Interviewer: The target is glycine cleavage system protein H from Aldersonia: MTTLEIPSNRLYTATHTWLTHPVDPLAEAPLRIGVTPDAFDGLDIVAVNLPPVRSYVEAGAPCAVLWTSAWAAITVLAPISGVVTFTNAAPVIDPEIMVKDPFDAGWLFAVLPSPAHTTDELLTAAQYQLARDDAA

The starting design is an 81-residue minibinder: PAASWWKVNKNFLKKFAKLIKKTPDPEEALKRLRRSIRAVIDATSDSPDFFNVDFDFLPSLSADELLDYLDKAADDDDDDD

Computed backbone of the complex, before any changes:
């Protein structure tokens, strides 16, 4: 069974990314993006590559790379489209923060959503937990 | 220029240099790393400017050349370099 607590104040993808849930949909505030521990399947993260500030990311397209101790790379897919406004230096310096604190200190970058963005395919915490249980 | 390639890539290589020393089969590890770099190139071909590692150069190296770069990264393991 799962022992990972899935925060309810985020939206998720089936590819193990999370996005902070917008409090005010009319506010144009940056949203933080990270990954759940299922993204790296218990492996240590050796290195992280993040998109440059001011670059554009597109929902469902590659936006970051996690390099794991299995000598394999995991391509992170963006949960929404938008412009990268901030990147977190902490996981670049010390990727273990993504293992120790994946939903808070382990965030990767923030995106200002594009006007055409959609969250229609994103999952609530309950839906994501159900998807995790089905895959197990 | 070519001199800046090392500065961009050495931190990436440093992280793997420590891991290769702990790996019982370093030849298999290098093979996996090369395959993973090629997979990242394929997956990010529409967005090649996203990353501060020169992924085009790394898969062009032979296994011996990649080992040499990993050895250089291990030797350059000082905090201030």
């Amino acid at each position: 069974m799962t022992t990972l607590e899935i925060p309810s104040n985020r939206l998720y993808t089936a590819t193990h990314t999370w996005l902070t849930h917008p409090v005010d949909p009319l506010a144009e505030a940056p949203l933080r993006i990270g990954v759940t521990p299922d993204a790296f399947d218990g492996l240590d993260i050796v290195a992280v590559n993040l998109p440059p500030v001011r670059s554009y990311v597109e929902a469902g397209a590659p936006c970051a790379v996690l390099w794991t101790s299995a000598w394999a790379a995991i391509t992170v897919l963006a949960p929404i489209s938008g412009v990268v406004t901030f990147t977190n230096a902490a996981p670049v310096i010390d990727p273990e923060i993504m293992v120790k604190d994946p939903f808070d200190a382990g965030w990767l970058f923030a995106v200002l959503p594009s006007p055409a963005h959609t969250t229609d395919e994103l999952l609530t915490a309950a839906q994501y937990q159900l998807a995790r249980d089905d895959a197990a | 220029p070519a001199a800046s390639w090392w500065k961009v890539n050495k931190n990436f290589l440093k992280k793997f240099a420590k891991l290769i020393k702990k790996t019982p089969d370093p030849e298999e590890a290098l093979k996996r790393l090369r395959r993973s770099i090629r997979a990242v190139i394929d997956a990010t071909s529409d967005s090649p400017d996203f990353f501060n590692v020169d992924f085009d150069f790394l898969p062009s190296l032979s296994a011996d050349e990649l080992l040499d770069y990993l050895d250089k990264a291990a030797d350059d393991d000082d905090d201030d370099d």

How does it sit?

Designer: Its first two helices cover target W67 and W71. Binder F12, F16, L33, I37, V40 and F55 meet W67, while F16, L19, I20 and L33 are among those surrounding W71. Binder loop residues F50 and F51 lie over target N49, P51, P52 and C63 to V65. All structures and outcomes here are a model's predictions, plausible but unverified by measurement.

Interviewer: Binder F16, in helix 1, touches target V46, W67 and W71. How does F16L affect affinity?

Designer: Predicted affinity decreases, and the binder has no reliable placement. Leucine probably cannot span that patch as the ring does. The starting design stays the running best.

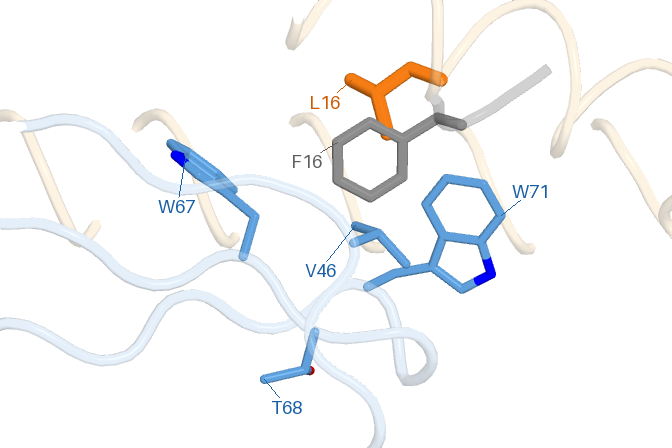
F16L near target V46, W67, T68 and W71, with the old side chain gray, the new one orange and target residues blue. The close-ups each come from a single predicted structure, whose polar contacts are dashed; the discussion ignores those that don't recur across predictions.

Interviewer: Binder D76, in a loop, has no lasting target contact. Predict the outcome of D76A on complex formation.

Designer: It is predicted to be favoured, so this becomes the running best. The alanine makes no steady contact either, though binder S36 gains a hydrogen bond to the backbone of target A73. The contacts don't explain how a distant mutation helps.

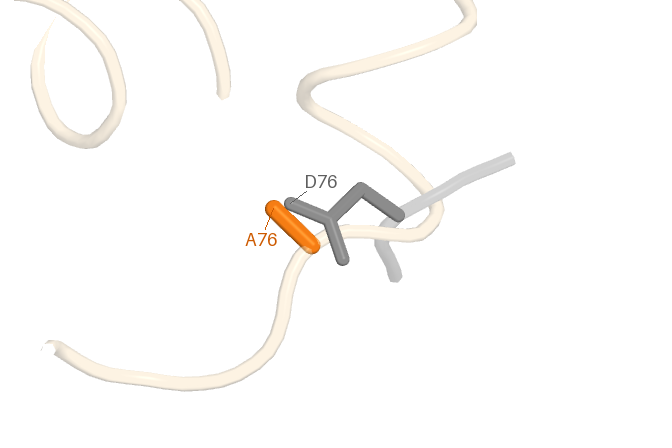
D76A, with no target residue close enough to draw.

Interviewer: On the binder, K14 has no steady contact, F50 rests against target P51 and C63, and N52 grazes target P52. True or false: K14R, F50D and N52I together cost binding.

Designer: True, much of the predicted binding is lost, along with any dependable placement. A carboxylate replacing a ring on a nonpolar patch is a plausible cause, but the mutations aren't separated.

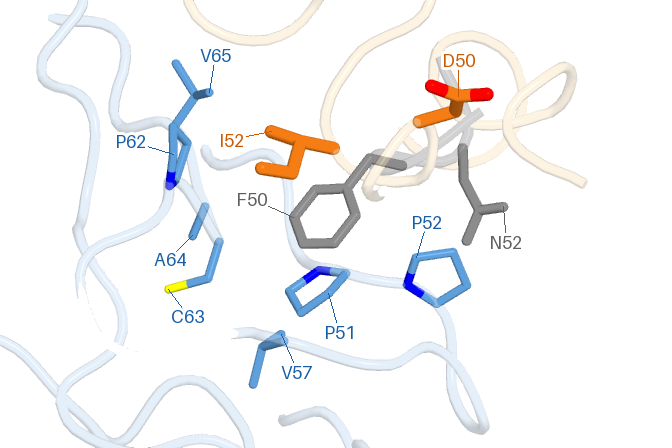
F50D and N52I near target P51, P52, V57 and P62 to V65.

Interviewer: Binder I37, in helix 2, touches target W67. If I37V, plus F50R and N52Y at those same loop positions, were the only differences from the running best, would binding remain the same?

Designer: No, it is predicted to fall sharply. Binder V37 still reaches W67, but R50 only skims target Y56, A61 and P62, and Y52 finds no steady partner. Again a charge displaces the ring, which may matter, though blame can't be assigned.

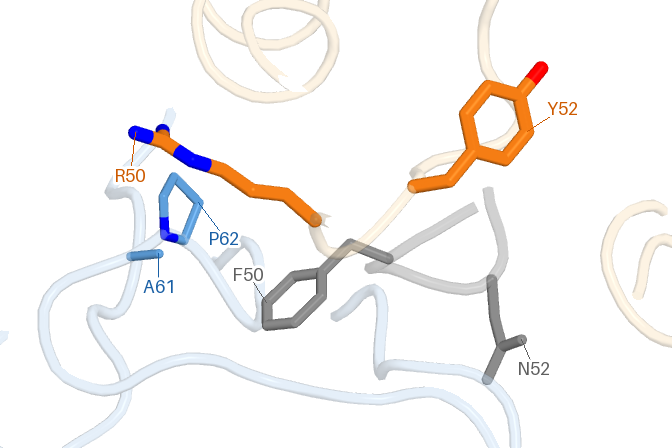
F50R and N52Y near target A61 and P62, with the old binder laid onto the new pose.

Interviewer: Binder T23 brushes target W71, L33 contacts W67 and W71, and T44 touches P62. Are T23E, L33F and T44F together favourable?

Designer: Yes, the prediction is favourable, and all three enter the running best. Binder E23 hydrogen-bonds to target W71. F33 keeps both tryptophans and adds a backbone-to-backbone bond with W71. F44 spreads across target P62 to V65 and T75, plausibly covering surface that threonine leaves open. Binder R32 also trades its W71 contact for a hydrogen bond to the backbone of target A70. The credit belongs to the set.

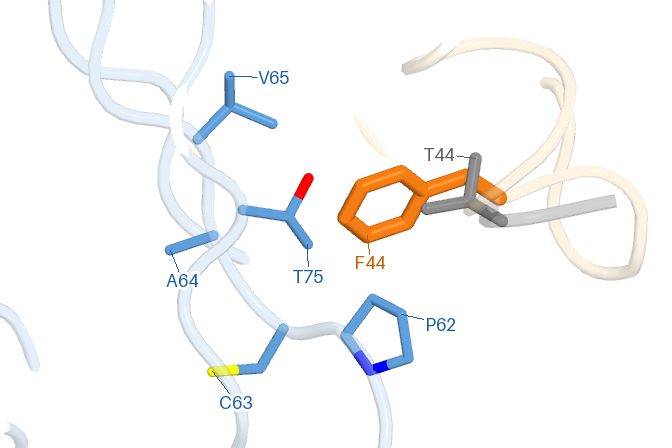
T44F near target P62 to V65 and T75.

Interviewer: Binder S36, in helix 2, touches target W67, A72 and A73 and hydrogen-bonds to the A73 backbone. Up, down or flat for S36A?

Designer: Flat, as modelled, so the running best keeps serine. Alanine retains only target A72, and binder F33 loses its backbone bond with W71. Those bonds appear dispensable.

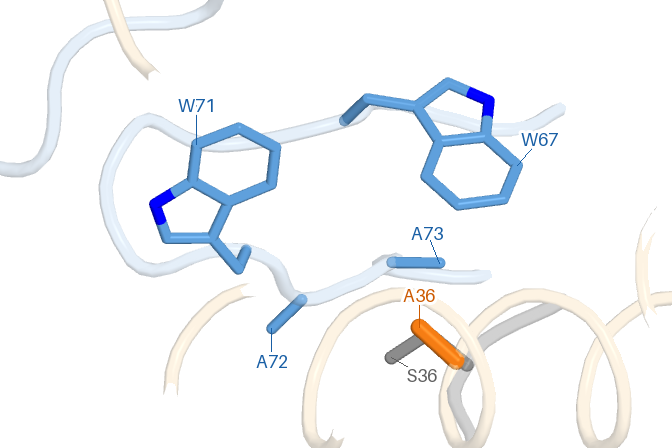
S36A near target W67, W71, A72 and A73.

Interviewer: In the next round, binder E23, hydrogen-bonded to target W71, is shortened. Evaluate the effect of E23S on affinity.

Designer: Predicted affinity drops steeply. Serine holds no steady contact, and binder K15 and R32 lose their bonds to the backbones of target V92 and A70. Serine is probably too short to reach W71.

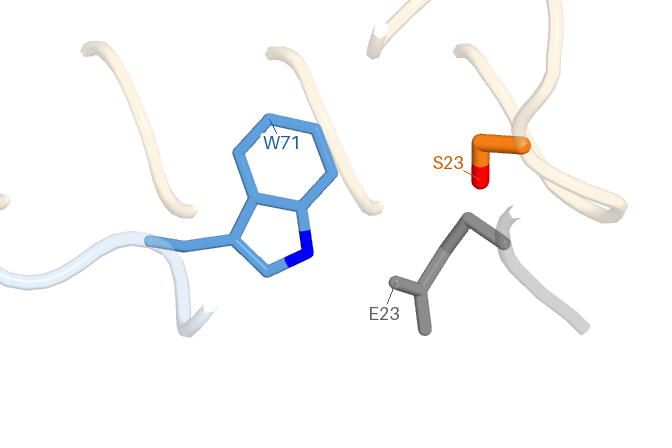
E23S near target W71.

Interviewer: Binder F50 now touches target P51, P52, S55 and C63, and F51 touches N49, L50, A64 and V65. What do F50M and F51W, combined with E23S, do to complex formation?

Designer: It is predicted to be strongly disfavoured. Binder M50 keeps only target C63, W51 has no stable contact, and S23 just grazes W71. Since E23S alone is very costly, this says little about the loop mutations themselves.

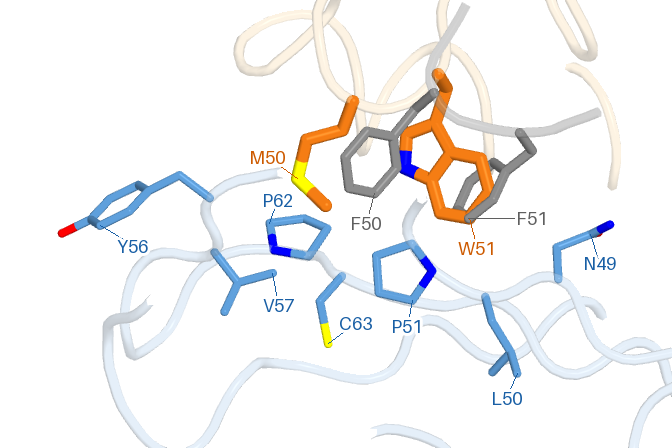
F50M and F51W near target N49, L50, P51, Y56, V57, P62 and C63.

Interviewer: Binder R32, in helix 2, hydrogen-bonds to the backbone of target A70. True or false: R32A costs binding.

Designer: True, and the predicted loss is large. Alanine sits against target W71 without that bond, while binder K15 and F16 slip off target A47. The position may need length or positive charge.

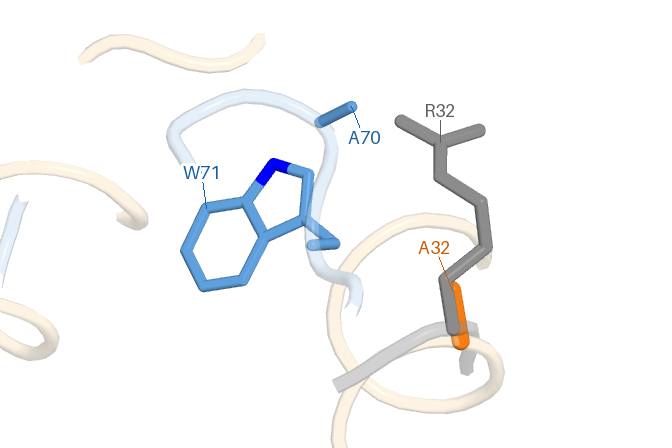
R32A near target A70 and W71.

Interviewer: Return to binder E23 and its bond to target W71. With E23D as the only difference, would binding remain the same?

Designer: No, it is expected to decrease greatly. Aspartate keeps the charge but only brushes W71, and helix 1 contacts rearrange. Taken with serine, this suggests that reach matters and charge alone is insufficient.

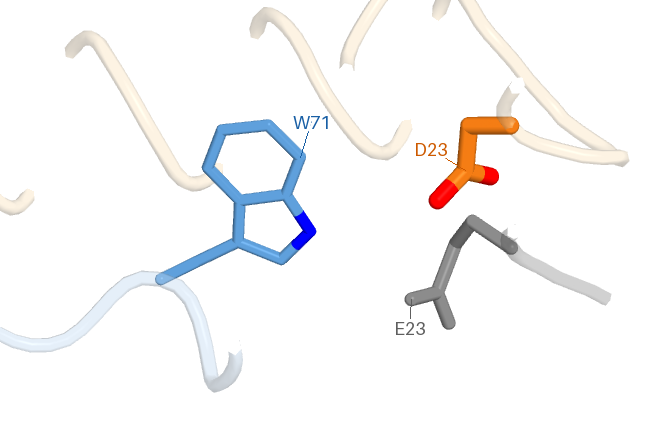
E23D near target W71.

Interviewer: Binder F12, in helix 1, lies against target A47 and W67. Is F12R a favourable change?

Designer: No, it is computed to be highly unfavourable. Arginine touches target A47 and V92 and hydrogen-bonds to the V48 backbone, but leaves W67. The new bond apparently cannot replace a ring against tryptophan.

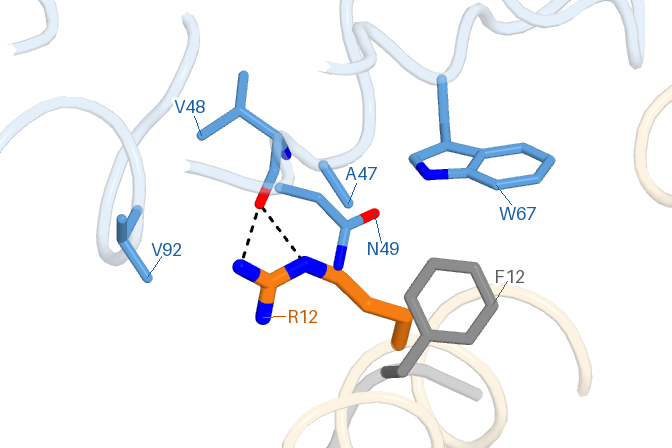
F12R near target A47, V48, N49, W67 and V92.

Interviewer: Binder K15 touches target V46 and A47 and hydrogen-bonds to the backbones of V92 and I93. Up, down or flat for K15E?

Designer: Down, in the prediction. Glutamate keeps only target V46. Lysine can donate hydrogen bonds to backbone carbonyls and a carboxylate cannot, which likely explains the loss.

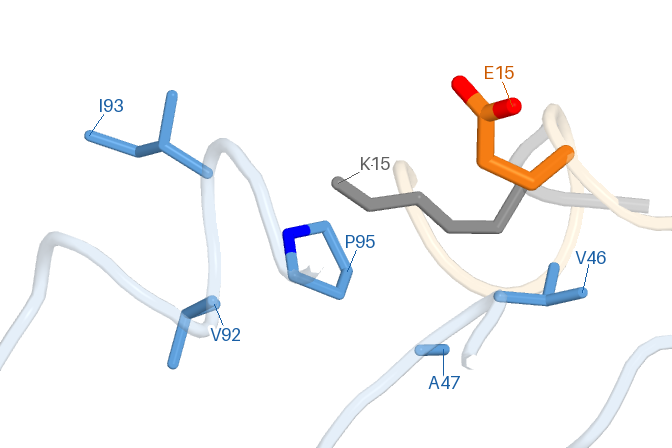
K15E near target V46, A47, V92, I93 and P95.

Interviewer: Binder L19 touches target S69 and W71, L30 skims W71, and F33 contacts W67 and W71, with a backbone bond to the latter. Evaluate the effect of L19F, L30V and F33Q on affinity.

Designer: Predicted affinity falls heavily, and no trustworthy arrangement emerges. Crowding at 19 or a polar group at 33 could disturb the pocket around W71, but neither is isolated.

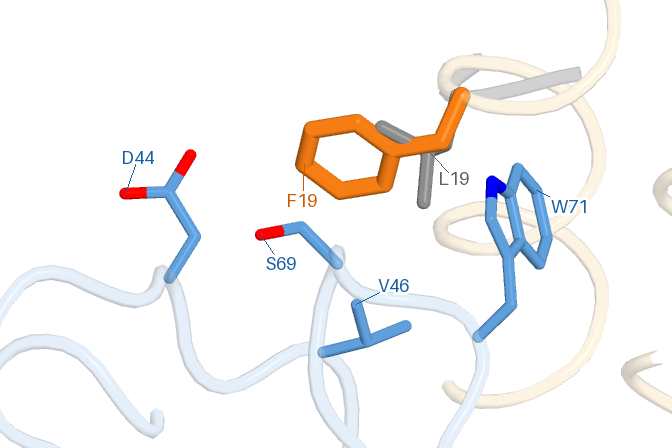
L19F near target D44, V46, S69 and W71.

Interviewer: In the running best, binder F16 touches target V46, A47, W67 and W71. Predict how F16L affects complex formation in this setting.

Designer: It is predicted to be strongly disfavoured. Leucine retains only W71, and binder K15 loses target A47 and its bond to V92. Both rounds with this mutation suggest that the ring bridges the patch.

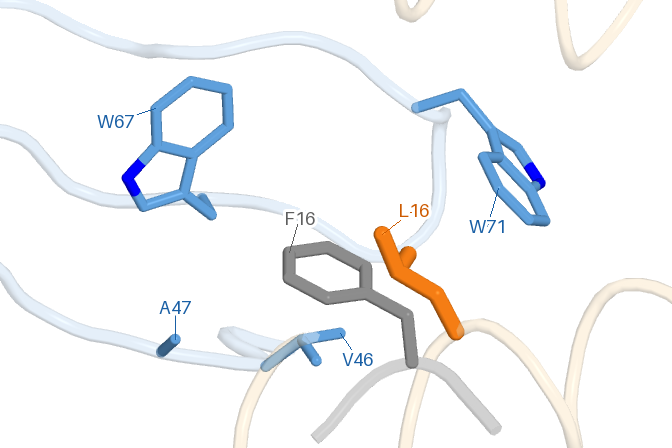
F16L near target V46, A47, W67 and W71.

Interviewer: Back to binder R32 and its bond to the target A70 backbone. True or false: R32K costs binding.

Designer: False; it gains predicted binding and becomes the running best. Lysine only lightly touches target A70 and W71, while binder S36 gains a bond to the W71 backbone. So the A70 bond seems unnecessary. A long, positive side chain fits the results for both lysine and alanine, though the contacts don't clearly explain lysine's advantage.

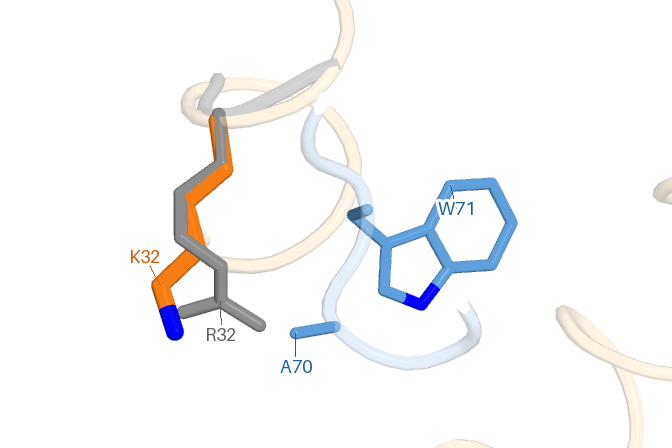
R32K near target A70 and W71.

Interviewer: Binder S4, early in helix 1, has no steady target contact. With S4E alone, would binding remain the same?

Designer: No, it is predicted to decrease. Glutamate has no steady contact either, yet binder F16 loses target A47, and F51 loses L50 and A64. The effect looks indirect, and its cause is unclear.

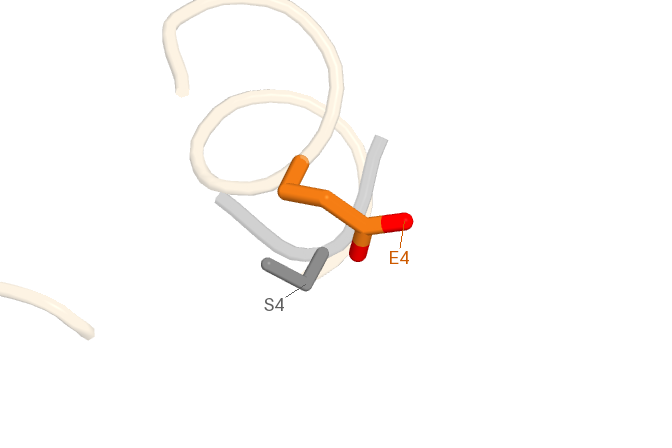
S4E, with no target residue close enough to draw.

Interviewer: Which design is best overall?

Designer: The one carrying T23E, R32K, L33F, T44F and D76A. It is predicted to bind far better than the start, with a confidently modelled interface.

Its sequence is: PAASWWKVNKNFLKKFAKLIKKEPDPEEALKKFRRSIRAVIDAFSDSPDFFNVDFDFLPSLSADELLDYLDKAADADDDDD

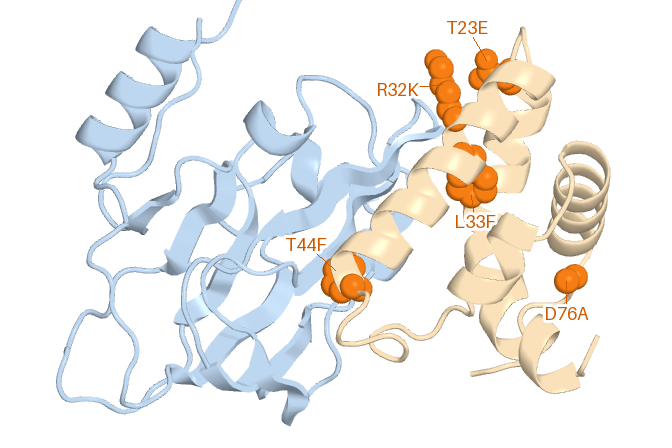
The whole final complex, with the target pale blue, the binder pale orange and side chains that differ from the start as orange spheres.

Interviewer: What does this target want from a binder?

Designer: The predictions favour nonpolar cover for target W67 and W71, especially phenylalanine at binder 12 and 16. They also favour designs with phenylalanine at 33 on those tryptophans and at 44, 50 and 51 over target N49 to P52 and P62 to V65, though those positions change only in groups.

Around that core, they favour glutamate at binder 23 reaching target W71, lysine at 15 for the backbones of target V92 and I93, and lysine at 32. The hydroxyl at binder 36 seems optional. They weigh against shortening 16, 23 or 32, against charges in place of interface rings, and against glutamate at 15. Even positions without contacts deserve care, as the predictions prefer alanine to aspartate at binder 76 and serine to glutamate at 4.